Side-chain edits to a minibinder against a ribosomal L51/S25/CI-B8 domain protein

A tryptophan on a helix marks the binding site of the target, a ribosomal protein L51/S25/CI-B8 domain protein from Oligohymenophorea. A tyrosine sits next to it, and a nearby strand carries both nonpolar and charged side chains.

Target sequence: MSSWQKLIGTNLRELRFVFCQNSQRSLGLRNYIAKNYWNLKNQNPNFPLIVRECEEADPYIIARYQYGVEKKAFAANNNEAEIENIIKTLVEQSNKVNNQMQK

Starting sequence of the 86-residue minibinder: DEEIEFSSNTPVDLYLIPHKGKNYVVFRVEDEDEDDGKPEYYSLVLEANPNEPIDFAKYLKFARKKATKKGDSDDEESLLKLIDEQ

Here is the predicted structure of the unmutated complex.
């Protein structure tokens, strides 16, 4: 397992994944989540990992940081490895995002 | 009442909750049909096998057909409360 996955609940306040169940554009995100959700949640048991299915939705990932800051990453037509890199980037950029809001 | 069926256009939220040594998938559907302006949530709680990938097609179908306003047991209501407290 990748070490960054243990940091999800430390670095973020929430992850939300939005996809369409039937579209090809969402296939990579949908498959990544279907295969990896349990592993991510078991490493972060108290962390909100929220999946939302919306018909015709363009797939995206929202990370919520400290102080209510949110960042959105579009996920259409990405394969599972590319999805993982998007999530990893969202998790690893938390120090930068949170430092911009701290006083 | 418990046979309310939601269309495929109705968004469904999915939460995965490990609780008391078991793993649950909780689905939540928001219903805004009420004129009083208060949202109502319908939920479905299913025990899941963590060794298998999530079958979204199956779970979404169940959620849209079988979700209810209140859990079937006190344990299910505790899970729903945990979601609200996150």
């Amino acid at each position: 397992m990748s070490s960054w996955q243990k940091l999800i609940g430390t670095n973020l306040r929430e992850l939300r994944f939005v996809f369409c169940q039937n579209s090809q554009r969402s296939l990579g995100l949908r498959n990544y989540i279907a295969k990896n959700y349990w592993n991510l949640k078991n490493q972060n048991p108290n962390f909100p990992l929220i999946v939302r299915e919306c018909e015709e939705a363009d797939p995206y990932i929202i990370a919520r940081y400290q102080y209510g800051v949110e960042k959105k990453a579009f996920a259409a037509n990405n394969n599972e490895a590319e999805i993982e890199n998007i999530i990893k980037t969202l998790v690893e950029q938390s120090n930068k995002v949170n430092n911009q809001m701290q006083k | 009442d418990e046979e309310i069926e939601f269309s495929s256009n109705t968004p469904v939220d999915l939460y995965l909750i490990p609780h008391k040594g078991k793993n649950y998938v909780v689905f939540r559907v928001e219903d805004e049909d009420e004129d009083d302006g208060k949202p109502e949530y319908y939920s479905l709680v299913l025990e899941a096998n963590p060794n298998e990938p999530i079958d979204f097609a199956k779970y979404l179908k169940f959620a849209r057909k079988k979700a209810t306003k209140k859990g079937d047991s006190d344990d299910e209501e505790s899970l729903l409360k945990l979601i609200d407290e996150q």

All structures and effects on binding are computed, and none has been tested by experiment.

In the starting model, the binder's first strand pairs with the target's strand at Val51 and Glu53, while its first helix and several loops cover the adjoining surface. Each trial is compared with the parent sequence, the best design up to that point, and edits carry forward only where stated.

Trial 1 puts leucine in place of both Ala48 and Pro50, loop residues touching target Trp38. In the first helix it puts tyrosine in place of Phe56, which rests on a patch including target Phe19, Ile33 and Val51, and phenylalanine in place of Arg64, which forms a salt bridge with target Glu53. Calculations indicate that these edits strongly disfavor complex formation. No reliable binding pose emerges. Burying a hydroxyl and removing a charge pair are plausible costs, but neither is isolated.

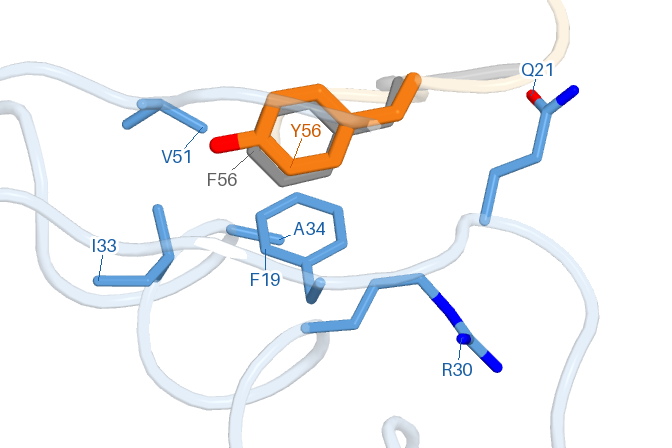
Tyrosine in place of binder Phe56 near target Phe19, Ile33 and Val51, with the old side chain gray, the new one orange and target residues blue. Only one of the repeated predictions is pictured each time, with dashes for its possible hydrogen bonds; some don't hold up in repeat predictions, and the text doesn't count them.

Trial 2 puts lysine in place of Pro11, which touches target Arg52, and valine in place of Ile54, which meets target Ala34 and Tyr37. Set against the parent sequence, this pair of loop edits gives a weaker predicted binder. Its placement is uncertain, so repulsion between the lysine and target Arg52 is only a conjecture.

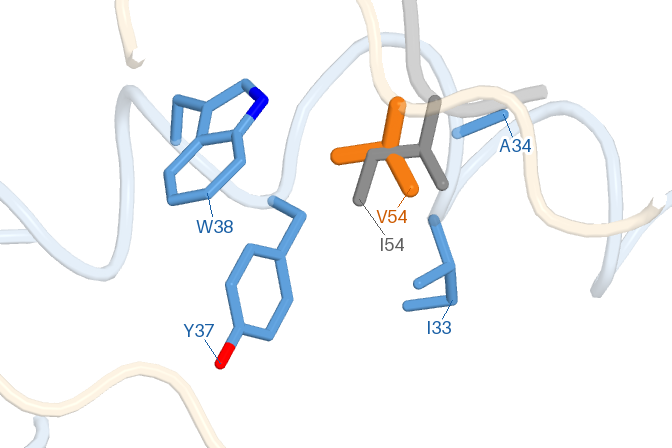
Valine in place of binder Ile54, with target Ala34, Tyr37 and Trp38.

Trial 3 alters the first strand, with glutamate in place of Val12, whose backbone pairs with target Glu53, and isoleucine in place of Leu16, which lies against target Tyr37, Trp38 and Lys41. Predicted affinity is diminished. The model settles on no dependable arrangement. An acid near target Glu53 or a branch closer to the backbone at position 16 could be responsible.

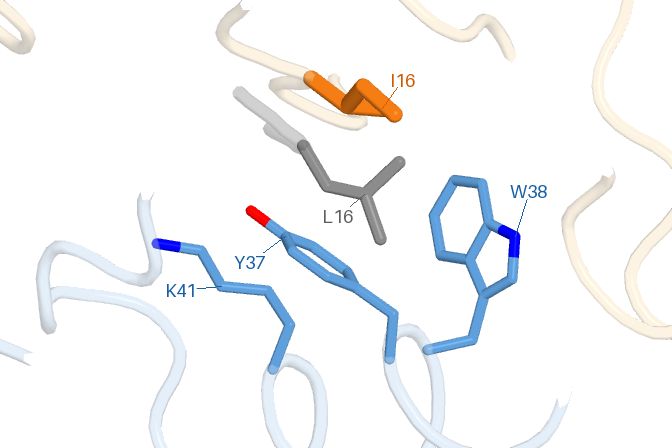
Isoleucine in place of binder Leu16, superimposed on the earlier design's pose, with target Tyr37, Trp38 and Lys41.

Trial 4 puts glutamate in place of Ser8, a loop residue hydrogen-bonded to target Glu55, and valine in place of Ala48, beside target Trp38. Once these edits are in the sequence, affinity is expected to be about unchanged. The glutamate only grazes target Glu53 and Glu55, while the valine keeps the tryptophan contact, suggesting room there for a slightly larger side chain.

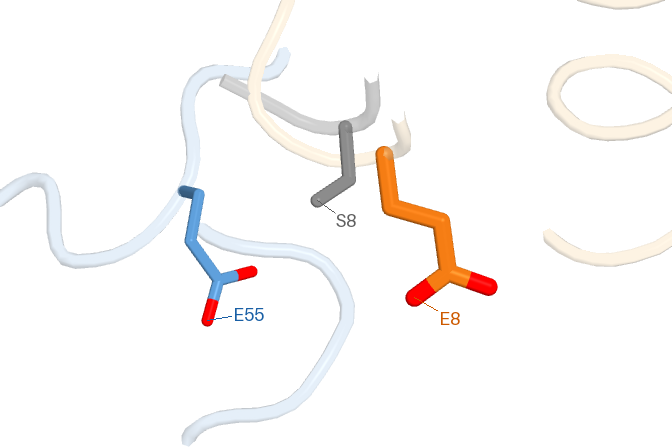
Glutamate in place of binder Ser8, with target Glu55.

Trial 5 puts phenylalanine in place of Leu60, a first-helix residue touching target Gln21 and Glu53. Calculations indicate that the edit favors complex formation, and it enters the parent sequence. The ring keeps contact with target Glu53 and reaches Phe19 and Val51, probably filling this nonpolar patch better than leucine. New backbone hydrogen bonds also link binder Ser8 to target Glu55 and binder Leu16 to target Lys41, although some packing against target Arg30 and Ala34 is lost.

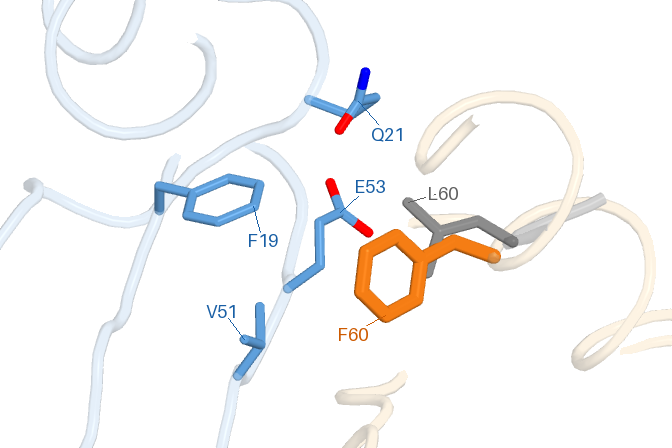
Phenylalanine in place of binder Leu60, with target Phe19, Gln21, Val51 and Glu53.

Trial 6 puts isoleucine in place of that Phe60, and phenylalanine in place of Leu14, a strand residue that pairs with target Val51 and touches Tyr37. Outside the interface, it adds leucine in place of binder Phe6 and arginine in place of binder Lys38. The variant is predicted to be a far weaker binder. Binder Ile60 reaches only target Gln21 and Glu53, as leucine did, while Phe14 keeps its backbone pairing but leaves target Tyr37. Losing the ring at position 60 probably contributes.

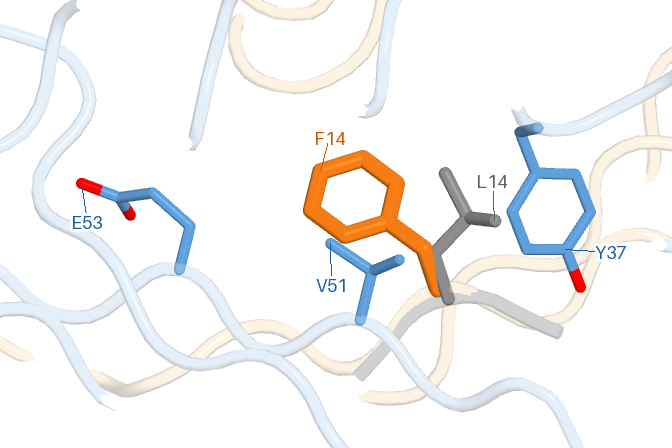
Phenylalanine in place of binder Leu14, with target Tyr37, Val51 and Glu53.

Trial 7 puts glutamate in place of Asp13, a strand residue that touches target Ile50 and forms a salt bridge with Arg52, and tyrosine in place of Asp31, which has no lasting target contact. Predicted affinity is retained. The longer acid still lies against target Arg52 but bridges to target Arg16, so one charge pair may simply replace another.

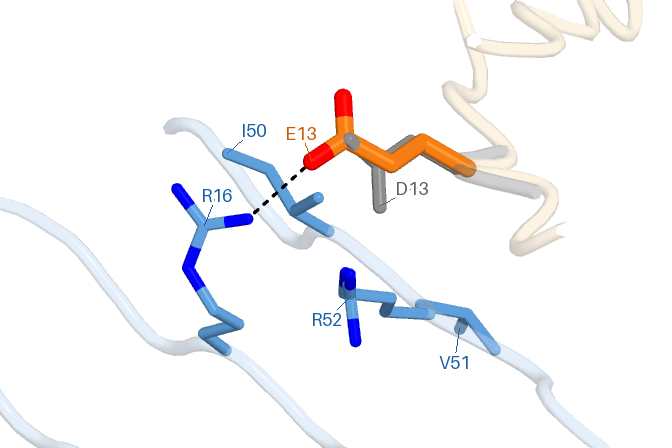
Glutamate in place of binder Asp13, with target Arg16, Ile50 and Arg52.

Trial 8 puts threonine in place of Asn23, which meets target Trp38 from the second strand, and aspartate in place of Asn49, a loop residue that brushes the same ring. With both present, affinity is expected to be higher, and both carry forward. Their contacts are essentially as before, and binder Phe60 loses target Phe19, so the contacts do not explain the gain.

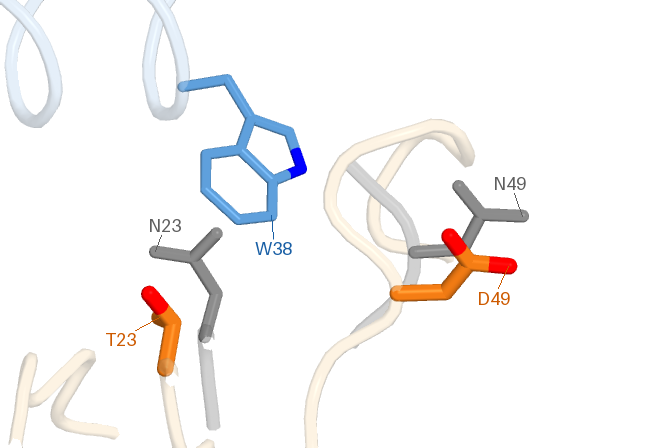
Threonine in place of binder Asn23 and aspartate in place of Asn49, with target Trp38.

Trial 9 puts phenylalanine in place of Asp13, the partner of target Arg52, and glutamine in place of Leu16, against target Tyr37, Trp38 and Lys41. It adds arginine in place of Asn9 and isoleucine in place of Asp49, loop residues with only glancing contacts. Calculations indicate that the set disfavors complex formation. Binder Arg9 now meets target Glu55 and Ile49 has no stable contact. Binder Phe13 cannot form the salt bridge, and Gln16 sets a polar amide against aromatic rings, either of which could be costly.

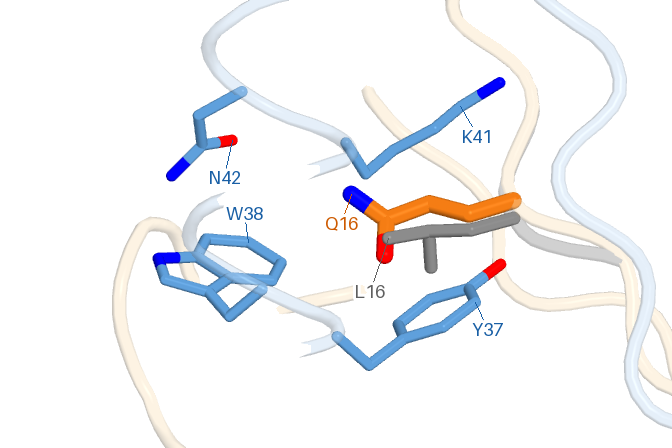
Glutamine in place of binder Leu16, with target Tyr37, Trp38 and Lys41.

Trial 10 puts tyrosine in place of Pro11, which rests on target Arg52 and Cys54, and arginine in place of Val12, paired with target Glu53. It also puts tryptophan in place of Pro18, which touches target Pro45, and aspartate in place of Glu30, which bridges from the second strand to target Arg52. The variant is a much weaker binder in the model. Binder Arg12 gains a salt bridge with target Glu53, Tyr11 keeps proline's partners, and Trp18 moves to target Asn42. However, the shorter Asp30 loses its bridge, and hydrogen bonds to target Glu55 and Lys41 disappear. These losses may outweigh the new charge pair.

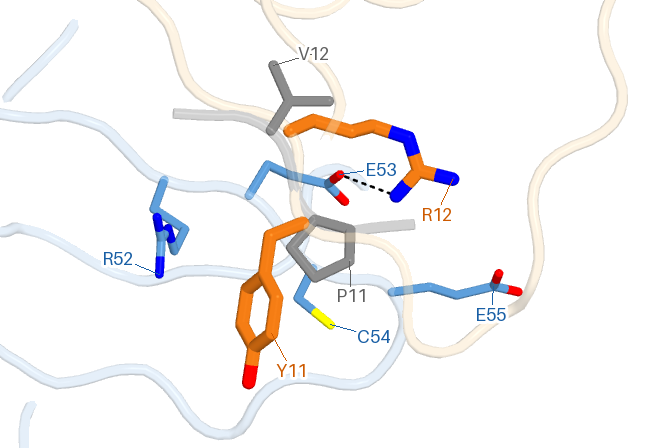
Arginine in place of binder Val12 and tyrosine in place of Pro11, with target Arg52, Glu53 and Cys54.

Trial 11 edits loops, with asparagine in place of Thr10, which grazes target Glu53, and lysine in place of binder Glu52, which has a backbone hydrogen bond to target Trp38. Glycine in place of Ser7 and valine in place of Thr68 alter positions without stable contacts. Computed affinity stays near that of the parent sequence. Binder Asn10 remains marginal and Lys52 loses the hydrogen bond, which may be dispensable or offset by added packing on target Phe19 and Glu55.

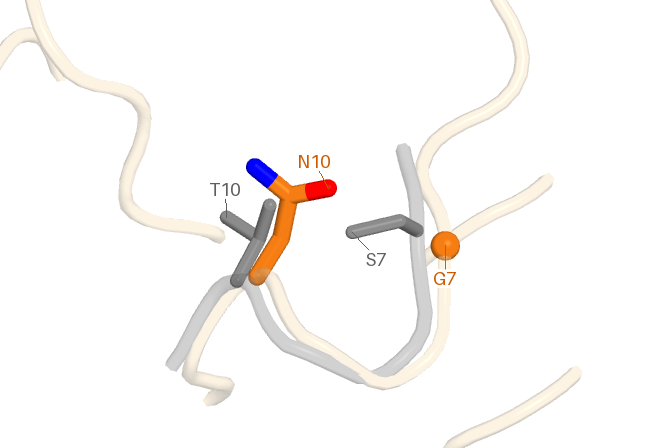
Asparagine in place of binder Thr10 and glycine in place of Ser7, with no target residue near enough to draw.

Trial 12 combines tyrosine in place of Pro11 and glutamate in place of Asp13, both beside target Arg52, with methionine in place of Thr23 and of Ile54, both touching target Trp38. Once these are in the sequence, affinity is expected to be far lower. Each edited position keeps its partners, so those contacts do not explain the drop. Elsewhere, binder Ser8 loses its bond to target Glu55, and the first strand loses some packing on target Tyr37 and Lys41, perhaps because larger side chains displace it.

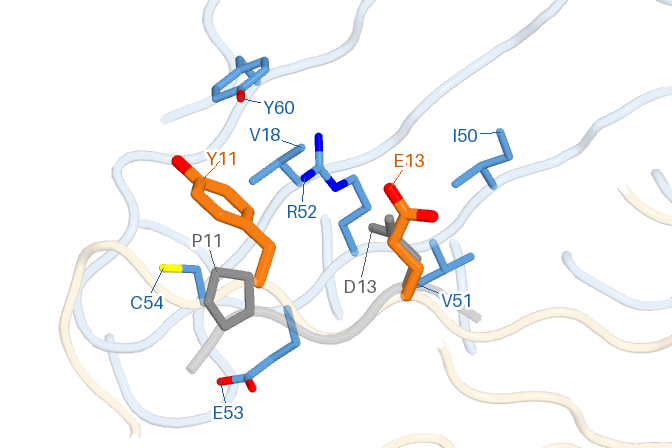
Glutamate in place of binder Asp13 and tyrosine in place of Pro11, with target Ile50, Arg52 and Cys54.

Trial 13 puts valine in place of Ile54, which now lies against target Tyr37 and Trp38. Calculations indicate that this edit is roughly neutral toward complex formation. Valine keeps only the tryptophan contact, which appears sufficient. This casts suspicion on the lysine in trial 2, although the parent sequence there is different.

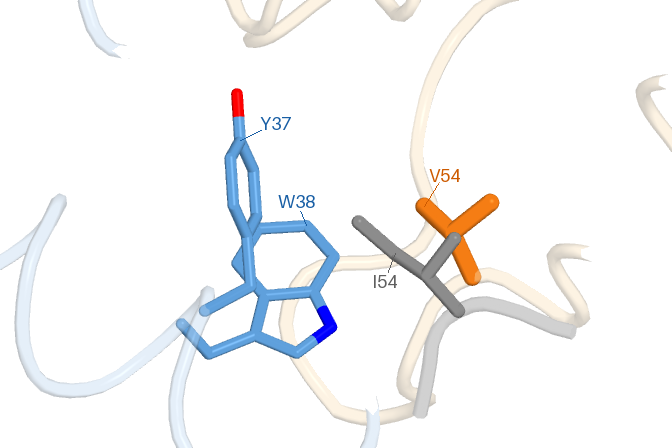
Valine in place of binder Ile54, with target Tyr37 and Trp38.

Trial 14 puts aspartate in place of Pro11, against target Arg52 and Cys54, and isoleucine in place of Pro50, now only skimming target Trp38. Set against the parent sequence, the variant is a weaker predicted binder. Binder Ile50 stays peripheral and Asp11 forms a salt bridge with target Arg52, but backbone pairing with target Glu53 and Glu55 is lost. Proline's rigidity may help hold this segment in shape for pairing.

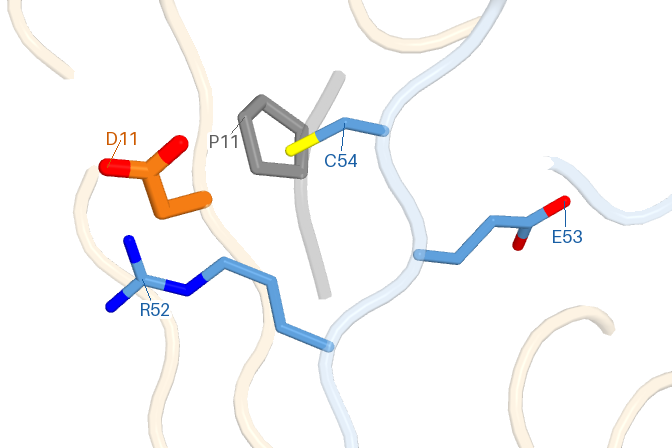
Aspartate in place of binder Pro11, with target Arg52, Glu53 and Cys54.

Trial 15 puts glutamate in place of Ser78, a second-helix residue with no persistent target contact. Modeled affinity is retained. The glutamate also stays clear of the target, which probably accounts for the lack of effect.

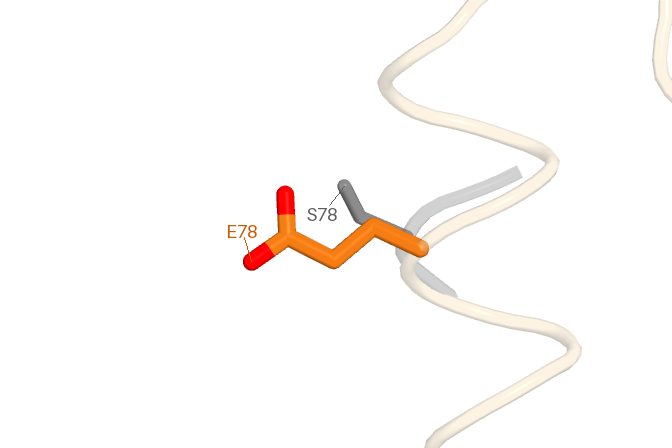
Glutamate in place of binder Ser78, with no target residue in drawing range.

Trial 16 puts asparagine in place of Thr10, which lightly touches target Glu53. It adds leucine in place of Phe27 in the second strand, isoleucine in place of Thr68 in a loop, and arginine in place of Glu76 in the second helix, all outside the interface. With these edits, affinity is expected to be higher, and all join the parent sequence. None gains a contact, while binder Phe60 trades target Val51 for Phe19 and binder Leu14 leaves target Tyr37. The contacts offer no clear explanation, though an effect on the binder's own fold is possible.

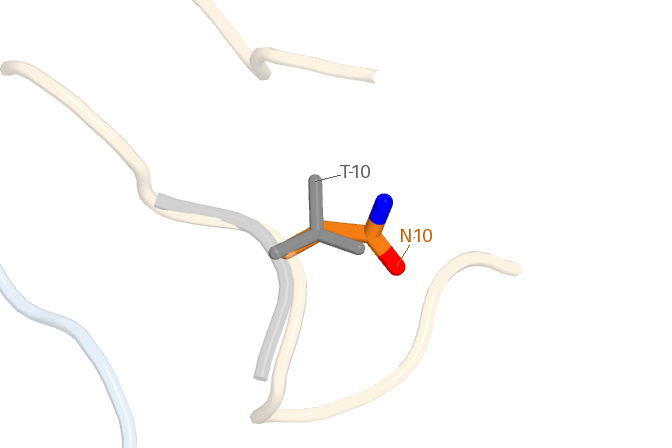
Asparagine in place of binder Thr10, with no target residue close enough to show.

Trial 17 puts threonine in place of Asp36, a loop residue that does not engage the target. Calculations indicate little effect on complex formation. Threonine makes no lasting contact either, suggesting that this charge matters little to the interface.

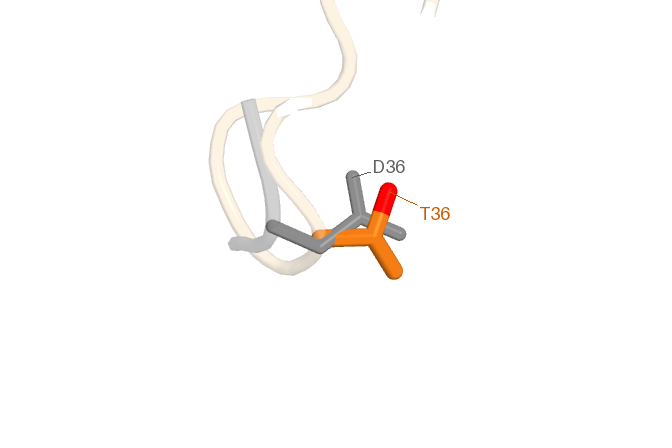
Threonine in place of binder Asp36, with no target residue near enough to appear.

Trial 18 puts asparagine in place of both Ser8, whose backbone pairs with target Glu55, and Asp49, which brushes target Trp38. The variant is predicted to be an equivalent binder. Binder Asn8 keeps the pairing and also rests against target Glu55, while Asn49 has no stable contact. This hints that Thr23 matters more than Asp49 in trial 8, though neither is tested alone.

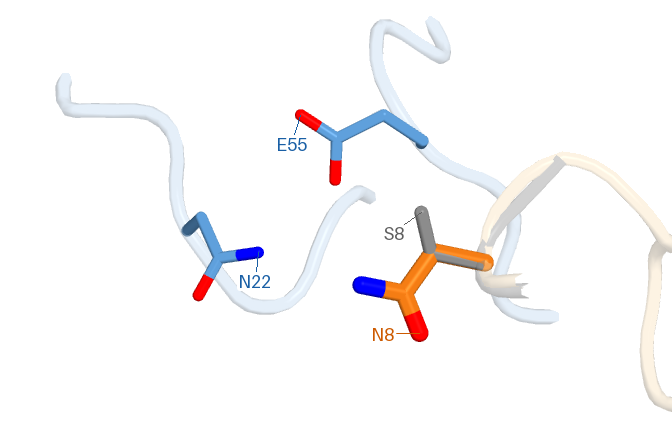
Asparagine in place of binder Ser8, with target Asn22 and Glu55.

The best design overall comes from trial 16 and is predicted to bind far better than the start, with a confidently modeled interface. It carries Asn10, Thr23, Leu27, Asp49, Phe60, Ile68 and Arg76.

Final sequence: DEEIEFSSNNPVDLYLIPHKGKTYVVLRVEDEDEDDGKPEYYSLVLEADPNEPIDFAKYFKFARKKAIKKGDSDDRESLLKLIDEQ

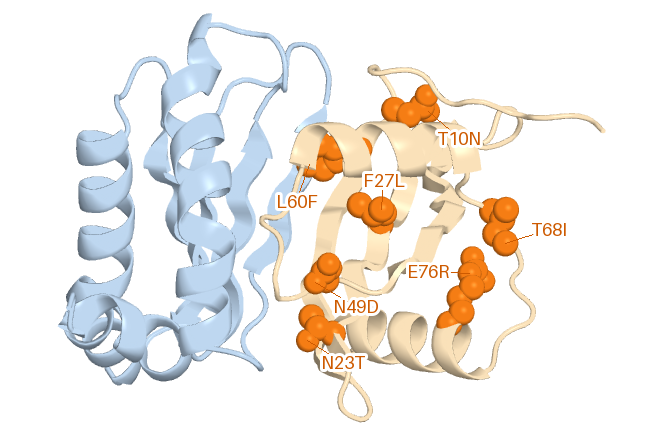
The whole final complex, with the target pale blue, the binder pale orange and side chains that differ from the start as orange spheres.

For this target, the predictions favor a binder whose backbone at positions 8, 12 and 14 pairs with target Glu55, Glu53 and Val51, with proline kept at position 11. The favored design flanks this pairing with complementary charges: binder Asp13 and Glu30 face target Arg52, and binder Arg64 faces target Glu53. Binder Phe56 and Phe60 cover the nonpolar patch around target Phe19, Ile33 and Val51, and the ring at position 60 is the only gain traced to a single edit. Around target Tyr37 and Trp38, the models favor small to medium, mostly nonpolar side chains, namely binder Leu16, Thr23, Ala48 and Ile54, with valine tolerated at the latter two.

The predictions disfavor variants that gain a salt bridge while losing backbone pairing, crowd the first strand with large rings, or bring polar groups to binder positions 16 and 56. Each of these cautions rests on edits made in combination, so the share of any one residue remains uncertain.